Q: Which surface of the target, a DUF6894 family protein from an unclassified Rhizobium, does this nanobody cover?

Target: MSFRESHKRLMPFTFHGTADRQPSFRPLMEDKMLFYFNVRSDESFDADDEGIDLPSLEAARREATKSAREMVAELILYDQRIDGMRFEITDEKGNVLSTVPFRDVIKFD

Starting nanobody: QVQLQESGGGLVQAGGSLRLSCTVSGRTGSIKWMGWFRQAAGKGREFVAAMEWRDGTAYHTDSVKGRFTISKDSAKNTMYLQMNSLKPEDTAVYYCAHSDSSVFTVLPSEYDNWGQGTQVTVSS

A model of the two together, with the target as the first chain:
């Protein structure tokens, strides 16, 4: 499962046709910023080439955490390894702004 | 707790180089990430570079890629920032910081302790 597949399950629309992308009067001070949700593991890299407009890096990390939980649940169901998987949340230039390790989305205590 | 001490700042001409050091002491066993931040006059602290303390994975902000390199000497508990091809825009107070979280972030508010800072001034 990729981030885009997980995100579609958690939201009724693709990001391209929603109100978040509608032409409207908005301040130039950027209530939203475009974030990309790449998945990296020890041996692979799955790029997000669409991105999502969100109001902050903290909001992007919450979205990544929700998606990571769903992806981890699927890995568990199919007896698959996490293998150091993590989200790398980037800006439009590919600069990594934060990471969310998949292992860290599981609460044990 | 964790104590951080920067050194190596100074005045340098554009195109020059400096190496900053950050010596880490105290209860260092919980450290997961070490980072460099800088603060130009009248601005907030901005992310420069960080590394995962055990495994060495590193991230750099776009404006310093290819010019700055973060590294460490584990035997000395010291992190470095090698700064090459310096520009006047790099003039700032440089701070080191640590995080006990496994989450990498560019946000200064999520780092746990900070050094006192070292001034870097790049003249044209």
């Amino acid at each position: 499962m990729s981030f885009r597949e997980s995100h579609k399950r958690l939201m009724p629309f693709t990001f391209h046709g929603t109100a978040d992308r509608q032409p409207s009067f908005r301040p130039l001070m950027e209530d939203k910023m475009l974030f990309y949700f790449n998945v990296r593991s020890d041996e692979s890299f799955d790029a997000d080439d669409e991105g999502i407009d969100l109001p902050s890096l903290e909001a992007a990390r919450r979205e990544a955490t929700k998606s990571a939980r769903e992806m981890v649940a699927e890995l568990i169901l199919y007896d698959q390894r996490i293998d150091g998987m993590r989200f790398e949340i980037t800006d439009e230039k590919g600069n990594v702004l934060s990471t969310v390790p998949f292992r860290d989305v599981i609460k044990f205590d | 707790q964790v104590q951080l001490q920067e050194s190596g700042g100074g005045l340098v001409q554009a195109g020059g180089s400096l190496r900053l050091s950050c010596t880490v002491s105290g209860r260092t066993g919980s450290i997961k990430w070490m980072g460099w931040f800088r603060q130009a006059a009248g601005k907030g602290r901005e992310f420069v570079a960080a590394m995962e303390w055990r495994d060495g994975t590193a991230y750099h902000t776009d404006s310093v890629k290819g010019r700055f390199t973060i590294s460490k000497d584990s035997a000395k508990n010291t992190m470095y920032l090698q700064m090459n091809s310096l520009k006047p825009e790099d003039t700032a107070v440089y701070y080191c910081a640590h995080s006990d979280s496994s989450v990498f972030t560019v946000l200064p508010s999520e780092y746990d302790n900070w050094g006192q800072g070292t001034q870097v001034t790049v003249s044209s």

A: It covers the target's strand from Leu97 to Thr99, the loop before it, Glu88 on another strand, and helical residues including Leu57, Arg61 and Asp104. Numbering is sequential along each chain, with no antibody scheme. All structures and effects here are inferred from computer predictions, not measured. Each trial is compared with the parent, the best design so far.

Q: What does F104Q do in the binder's CDR3?

A: The modelled interaction gets weaker. Phe104 lies against the target's stretch from Val96 to Thr99, while its backbone hydrogen-bonds to Ser98 and Thr99. Glutamine keeps most of that bonding and adds a side-chain bond to the Thr99 backbone, but this apparently cannot make up for the ring's lost packing.

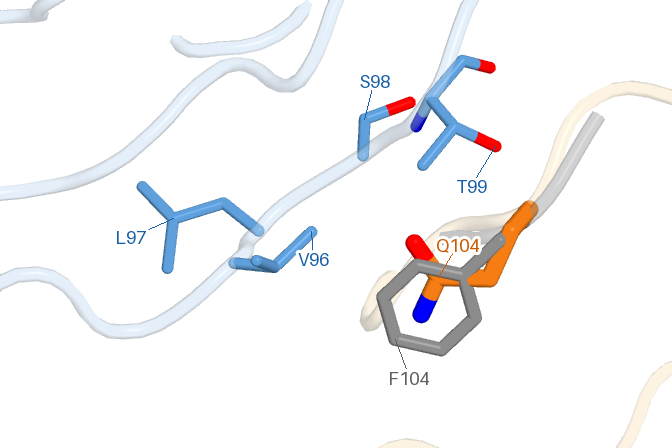
F104Q, with the old side chain gray, the new one orange, and target residues Val96 to Thr99 blue. These views use one predicted model apiece and draw its polar contacts as dashes; the description keeps to bonds found in a majority of the models.

Q: And S102P, in the same loop?

A: It is predicted to be harmless, though no improvement. Ser102 hydrogen-bonds to the target's Asp104. Proline cannot donate that bond and rests against the aspartate instead, so the bond seems dispensable.

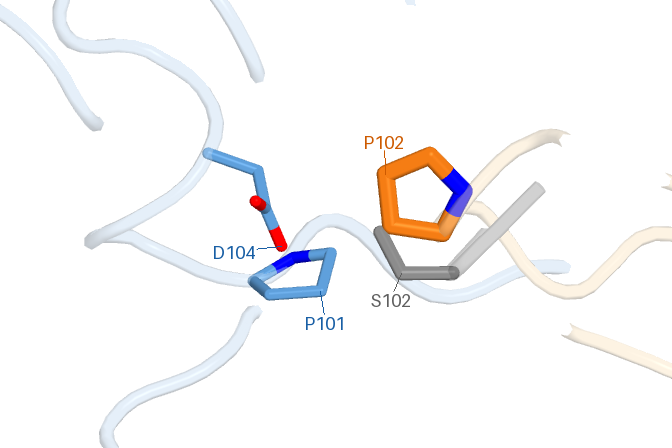
S102P beside target Pro101 and Asp104.

Q: How does T105Y fare?

A: The modelled interaction gets much weaker. In CDR3, Thr105 only grazes the target's Leu57, Arg61, Leu97 and Ser98. With tyrosine, the binder has no reliable placement, perhaps because the ring cannot fit between helix and strand.

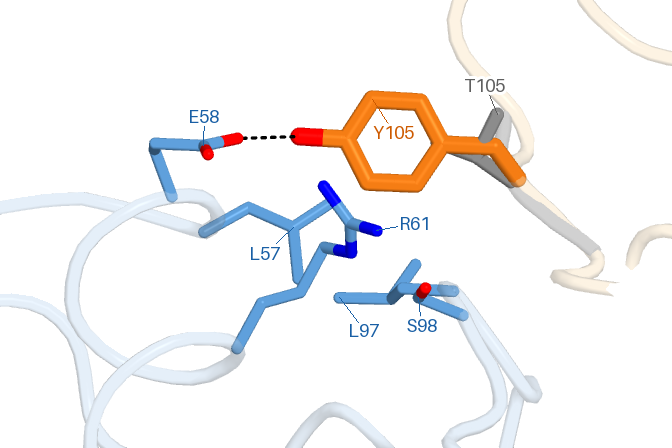
T105Y among target Leu57, Glu58, Arg61, Leu97 and Ser98.

Q: What about Y59S, in CDR2?

A: This replacement is predicted to be very harmful. Tyr59 hydrogen-bonds to the target's Glu88 and leans on Val96 and Thr99. Serine keeps a hydroxyl but probably lacks the reach and surface for either job, and the binding arrangement becomes uncertain.

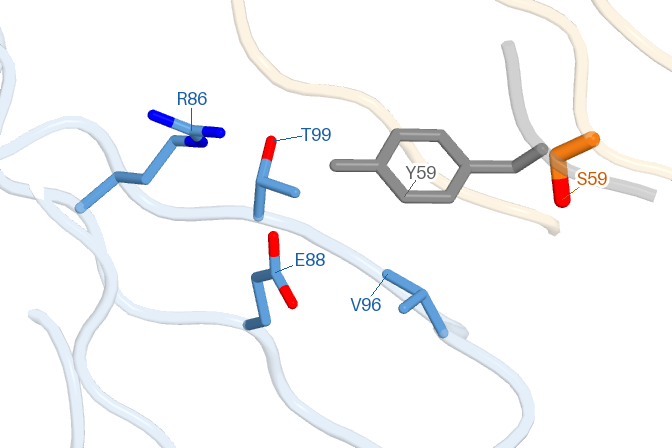
Y59S with target Arg86, Glu88, Val96 and Thr99.

Q: What happens with E110V, in CDR3?

A: The modelled interaction weakens sharply. Glu110 forms a salt bridge with the target's Arg61, while sitting near the like-charged Glu58. Valine makes no lasting contact, and the binder's Val103 also leaves Arg61. A salt bridge appears between binder Asp62 and target Lys93, but the hold on Arg61 seems to matter more than that gain or any relief of repulsion.

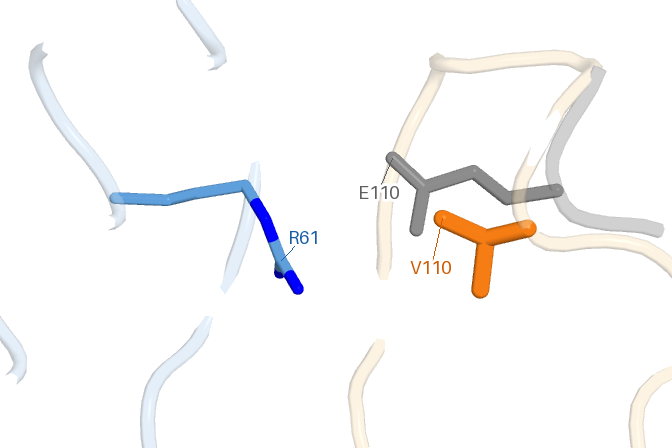
E110V beside target Arg61.

Q: And V106L?

A: The prediction is that it is harmful. At this CDR3 position, both residues touch the target's Leu97 and bond with it backbone to backbone. Elsewhere, binder Tyr59 gains contacts with target Arg86 and Glu88, while binder Lys65 loses target Asn95 and binder Leu107 loses target Glu58. The longer side chain may shift how the binder sits.

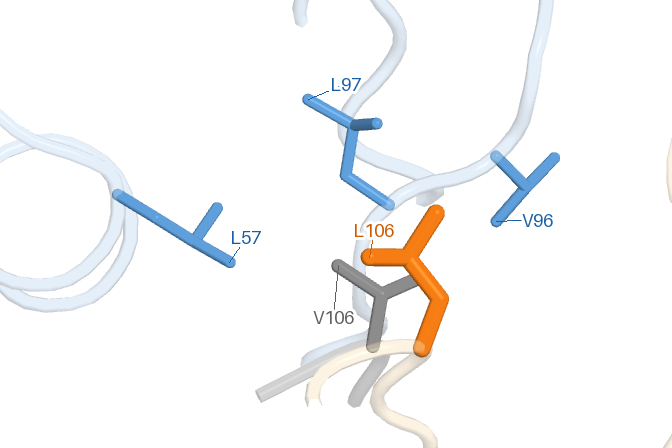
V106L with target Leu57, Val96 and Leu97.

Q: What does F104R bring?

A: A far weaker modelled interaction, with no dependable docking. A flexible, charged arginine is probably a poor substitute for the flat ring lying along the target's Val96 to Thr99.

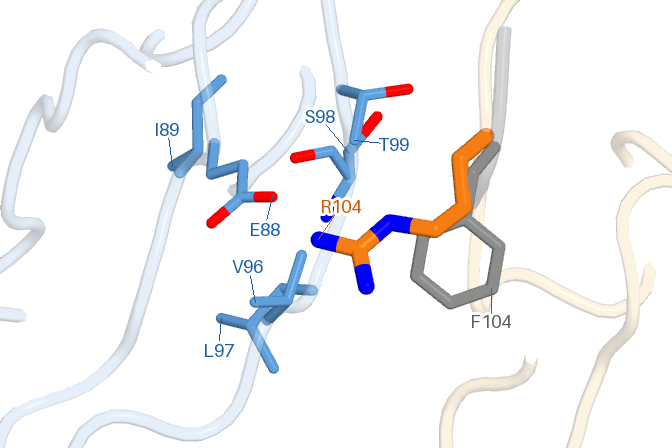
F104R laid onto the parent's pose, with target Glu88, Ile89 and Val96 to Thr99.

Q: How about T105I?

A: It is predicted to do great harm. Threonine's light touch on the target's helix and strand gives way to a complex that cannot be modelled with confidence. Isoleucine is branched like threonine, but is larger and has no hydroxyl, and either difference could matter.

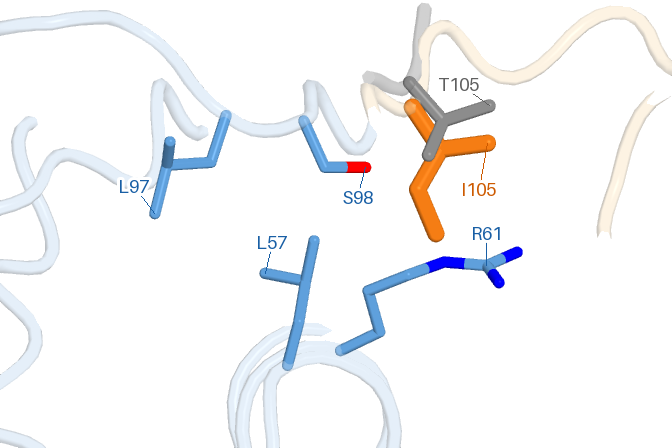
T105I amid target Leu57, Arg61, Leu97 and Ser98.

Q: And T105S?

A: The modelled interaction is essentially unchanged, so the parent stays. Serine brushes the same target residues as threonine. With tyrosine and isoleucine faring poorly, the position appears to need a small side chain, possibly one with a hydroxyl.

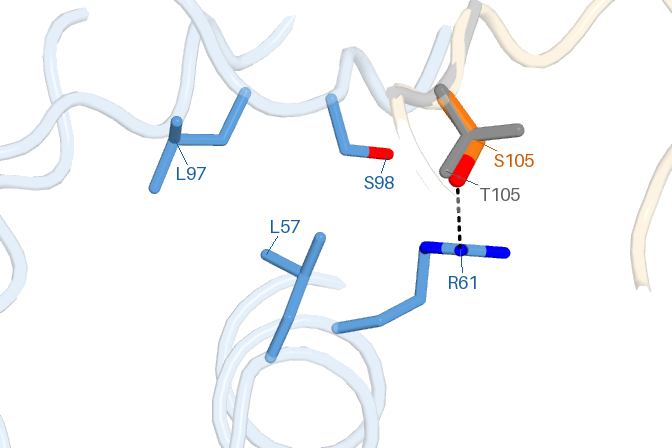
T105S with target Leu57, Arg61, Leu97 and Ser98.

Q: What comes of S102N?

A: It is predicted to be neutral and is not kept. Asparagine preserves serine's hydrogen bond to the target's Asp104 and also nestles against that residue, without evident benefit.

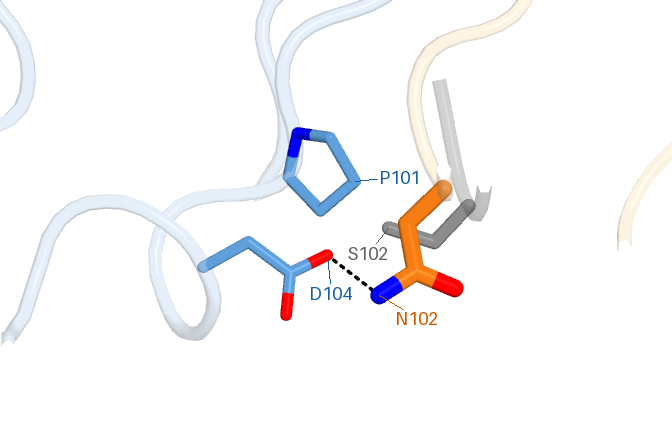
S102N near target Pro101 and Asp104.

Q: What is the effect of F104L?

A: The modelled interaction becomes much weaker. The backbone bonds survive, but leucine packs only against the target's Thr99, giving up Val96, Leu97 and Ser98. Binder Tyr59 and Asp62 gain contacts with target Glu88 and Asn95 respectively, while binder Lys65 and Leu107 lose theirs with Asn95 and Glu58. Being hydrophobic is apparently not enough without the ring's breadth.

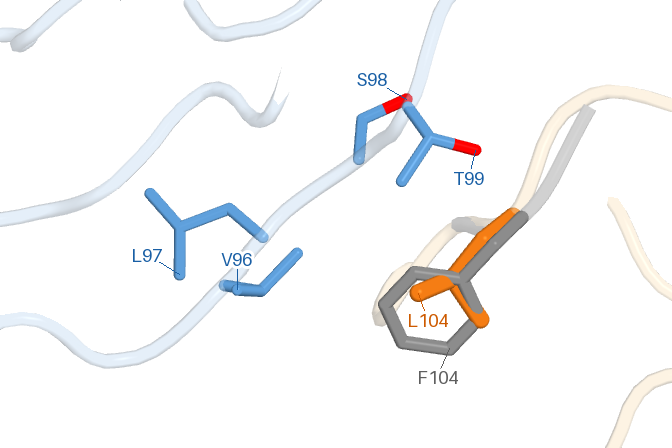
F104L against target Val96 to Thr99.

Q: And F104I?

A: This is predicted to be severely harmful, and the binder finds no convincing position. Isoleucine, branched close to the backbone, presumably cannot cover the target's strand as phenylalanine does.

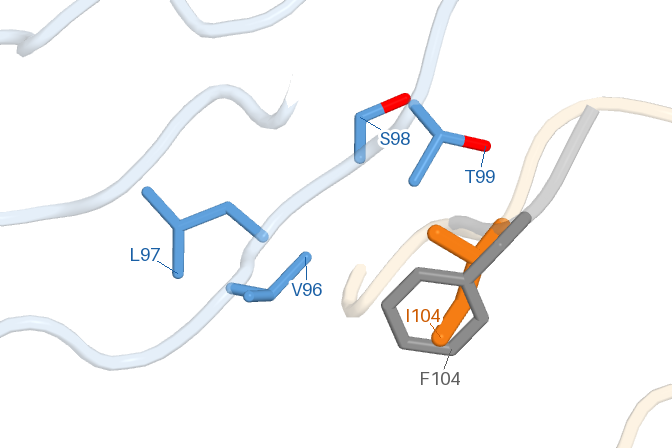
F104I beside target Val96 to Thr99.

Q: How does S102T turn out?

A: The modelled interaction gets stronger, and this design becomes the parent. Threonine keeps serine's hydrogen bond to the target's Asp104. Binder Tyr59 now also presses against target Glu88, and binder Leu107 leaves target Glu58, but both shifts occur in weaker variants too. The contacts therefore leave the gain unexplained, though the added methyl may steady the loop.

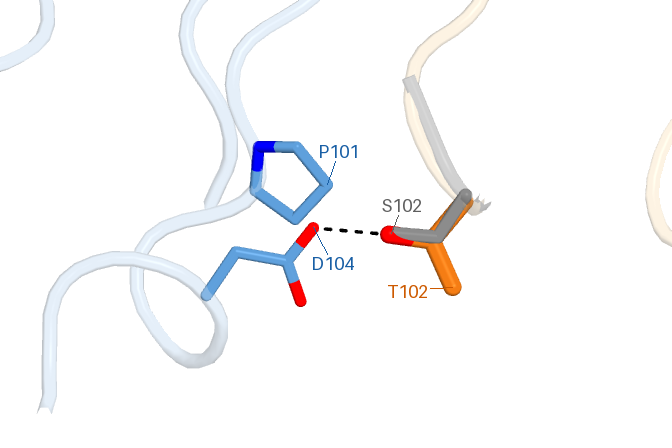
S102T with target Pro101 and Asp104.

Q: What does F104Y do to that parent?

A: It is predicted to be harmful. Tyrosine retains phenylalanine's contacts and adds a hydrogen bond to the backbone of the target's Val96, and binder Leu107 regains target Glu58. However, binder Tyr59 loses its hold on target Glu88 and Thr99. The new hydroxyl may displace Tyr59, which shares this patch, costing more than it adds.

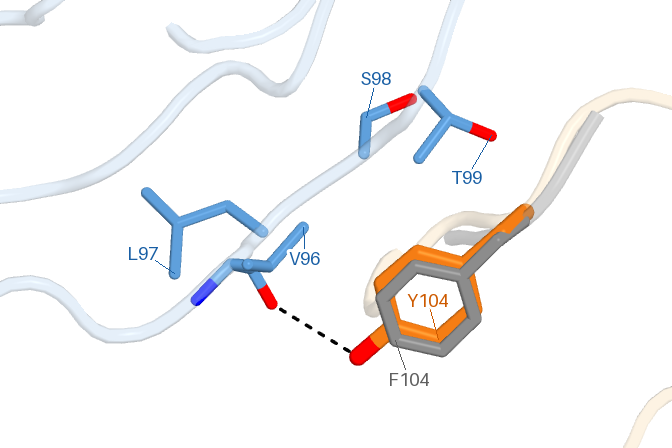
F104Y along target Val96 to Thr99.

Q: What about Y59I?

A: The modelled interaction is far weaker. Isoleucine only skims the target's Val96, losing tyrosine's hydrogen bond to Glu88 and its packing against Glu88 and Thr99. Binder Leu107 touches target Glu58 again, which seems little compensation.

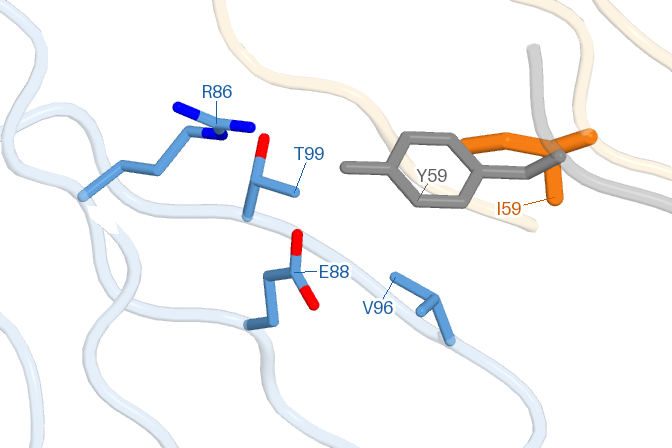
Y59I near target Arg86, Glu88, Val96 and Thr99.

Q: And Y59R?

A: Its predicted effect is strongly harmful, with no trustworthy arrangement of the complex. Arginine could in principle pair with the target's Glu88, but it lacks the aromatic ring, and the target's nearby Arg86 might repel it.

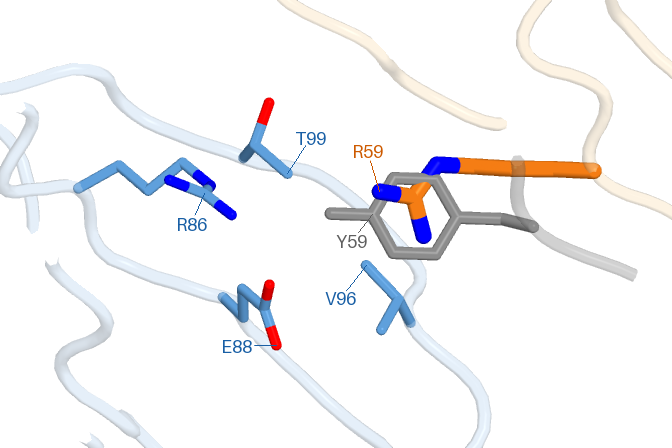
Y59R among target Arg86, Glu88, Val96 and Thr99.

Q: What happens with L107I, in CDR3?

A: It is predicted to be helpful and is carried forward. Leucine and isoleucine both sit against the target's Leu57, a natural hydrophobic pairing. The contacts do not reveal the reason for the gain, though isoleucine's branching may fit that helix better.

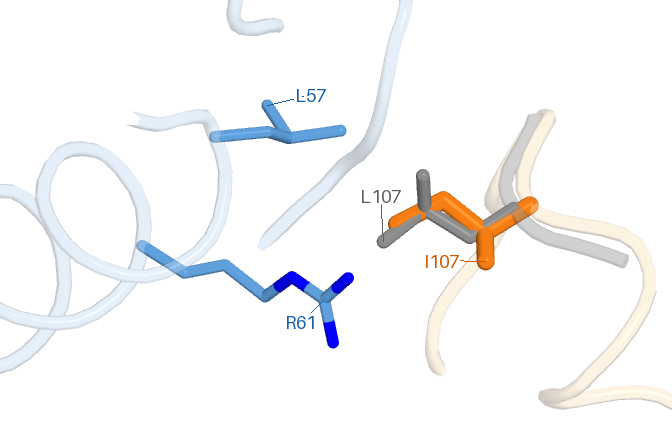
L107I with target Leu57 and Arg61.

Q: Which design is best overall?

A: The one carrying S102T/L107I. Its modelled interaction is much stronger than the starting design's, although the predicted interface is only moderately certain.

Final nanobody: QVQLQESGGGLVQAGGSLRLSCTVSGRTGSIKWMGWFRQAAGKGREFVAAMEWRDGTAYHTDSVKGRFTISKDSAKNTMYLQMNSLKPEDTAVYYCAHSDSTVFTVIPSEYDNWGQGTQVTVSS

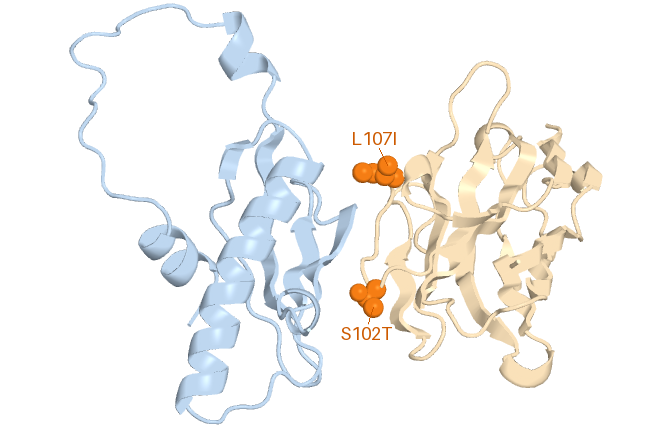
The final complex, with the target pale blue, the binder pale orange, and the side chains changed by S102T/L107I as orange spheres.

Q: What does this target want from a binder?

A: The predictions favor aromatic rings over the target's Val96 and Thr99: the binder's Phe104 along the strand, and its Tyr59 with a hydroxyl reaching target Glu88. Backbone bonds from the binder's Phe104 and Val106 hold the strand. On the helix, they favor binder Glu110 and Val103 at target Arg61, and binder Ile107 against target Leu57. Binder position 102, by target Asp104, is tolerant, with threonine the best of those tried.

In the binder, the predictions argue against losing either ring, adding a hydroxyl to Phe104, removing Glu110's charge, lengthening Val106, or going larger than threonine at position 105. The helpful replacements are small changes of shape that preserve the residue's existing contact.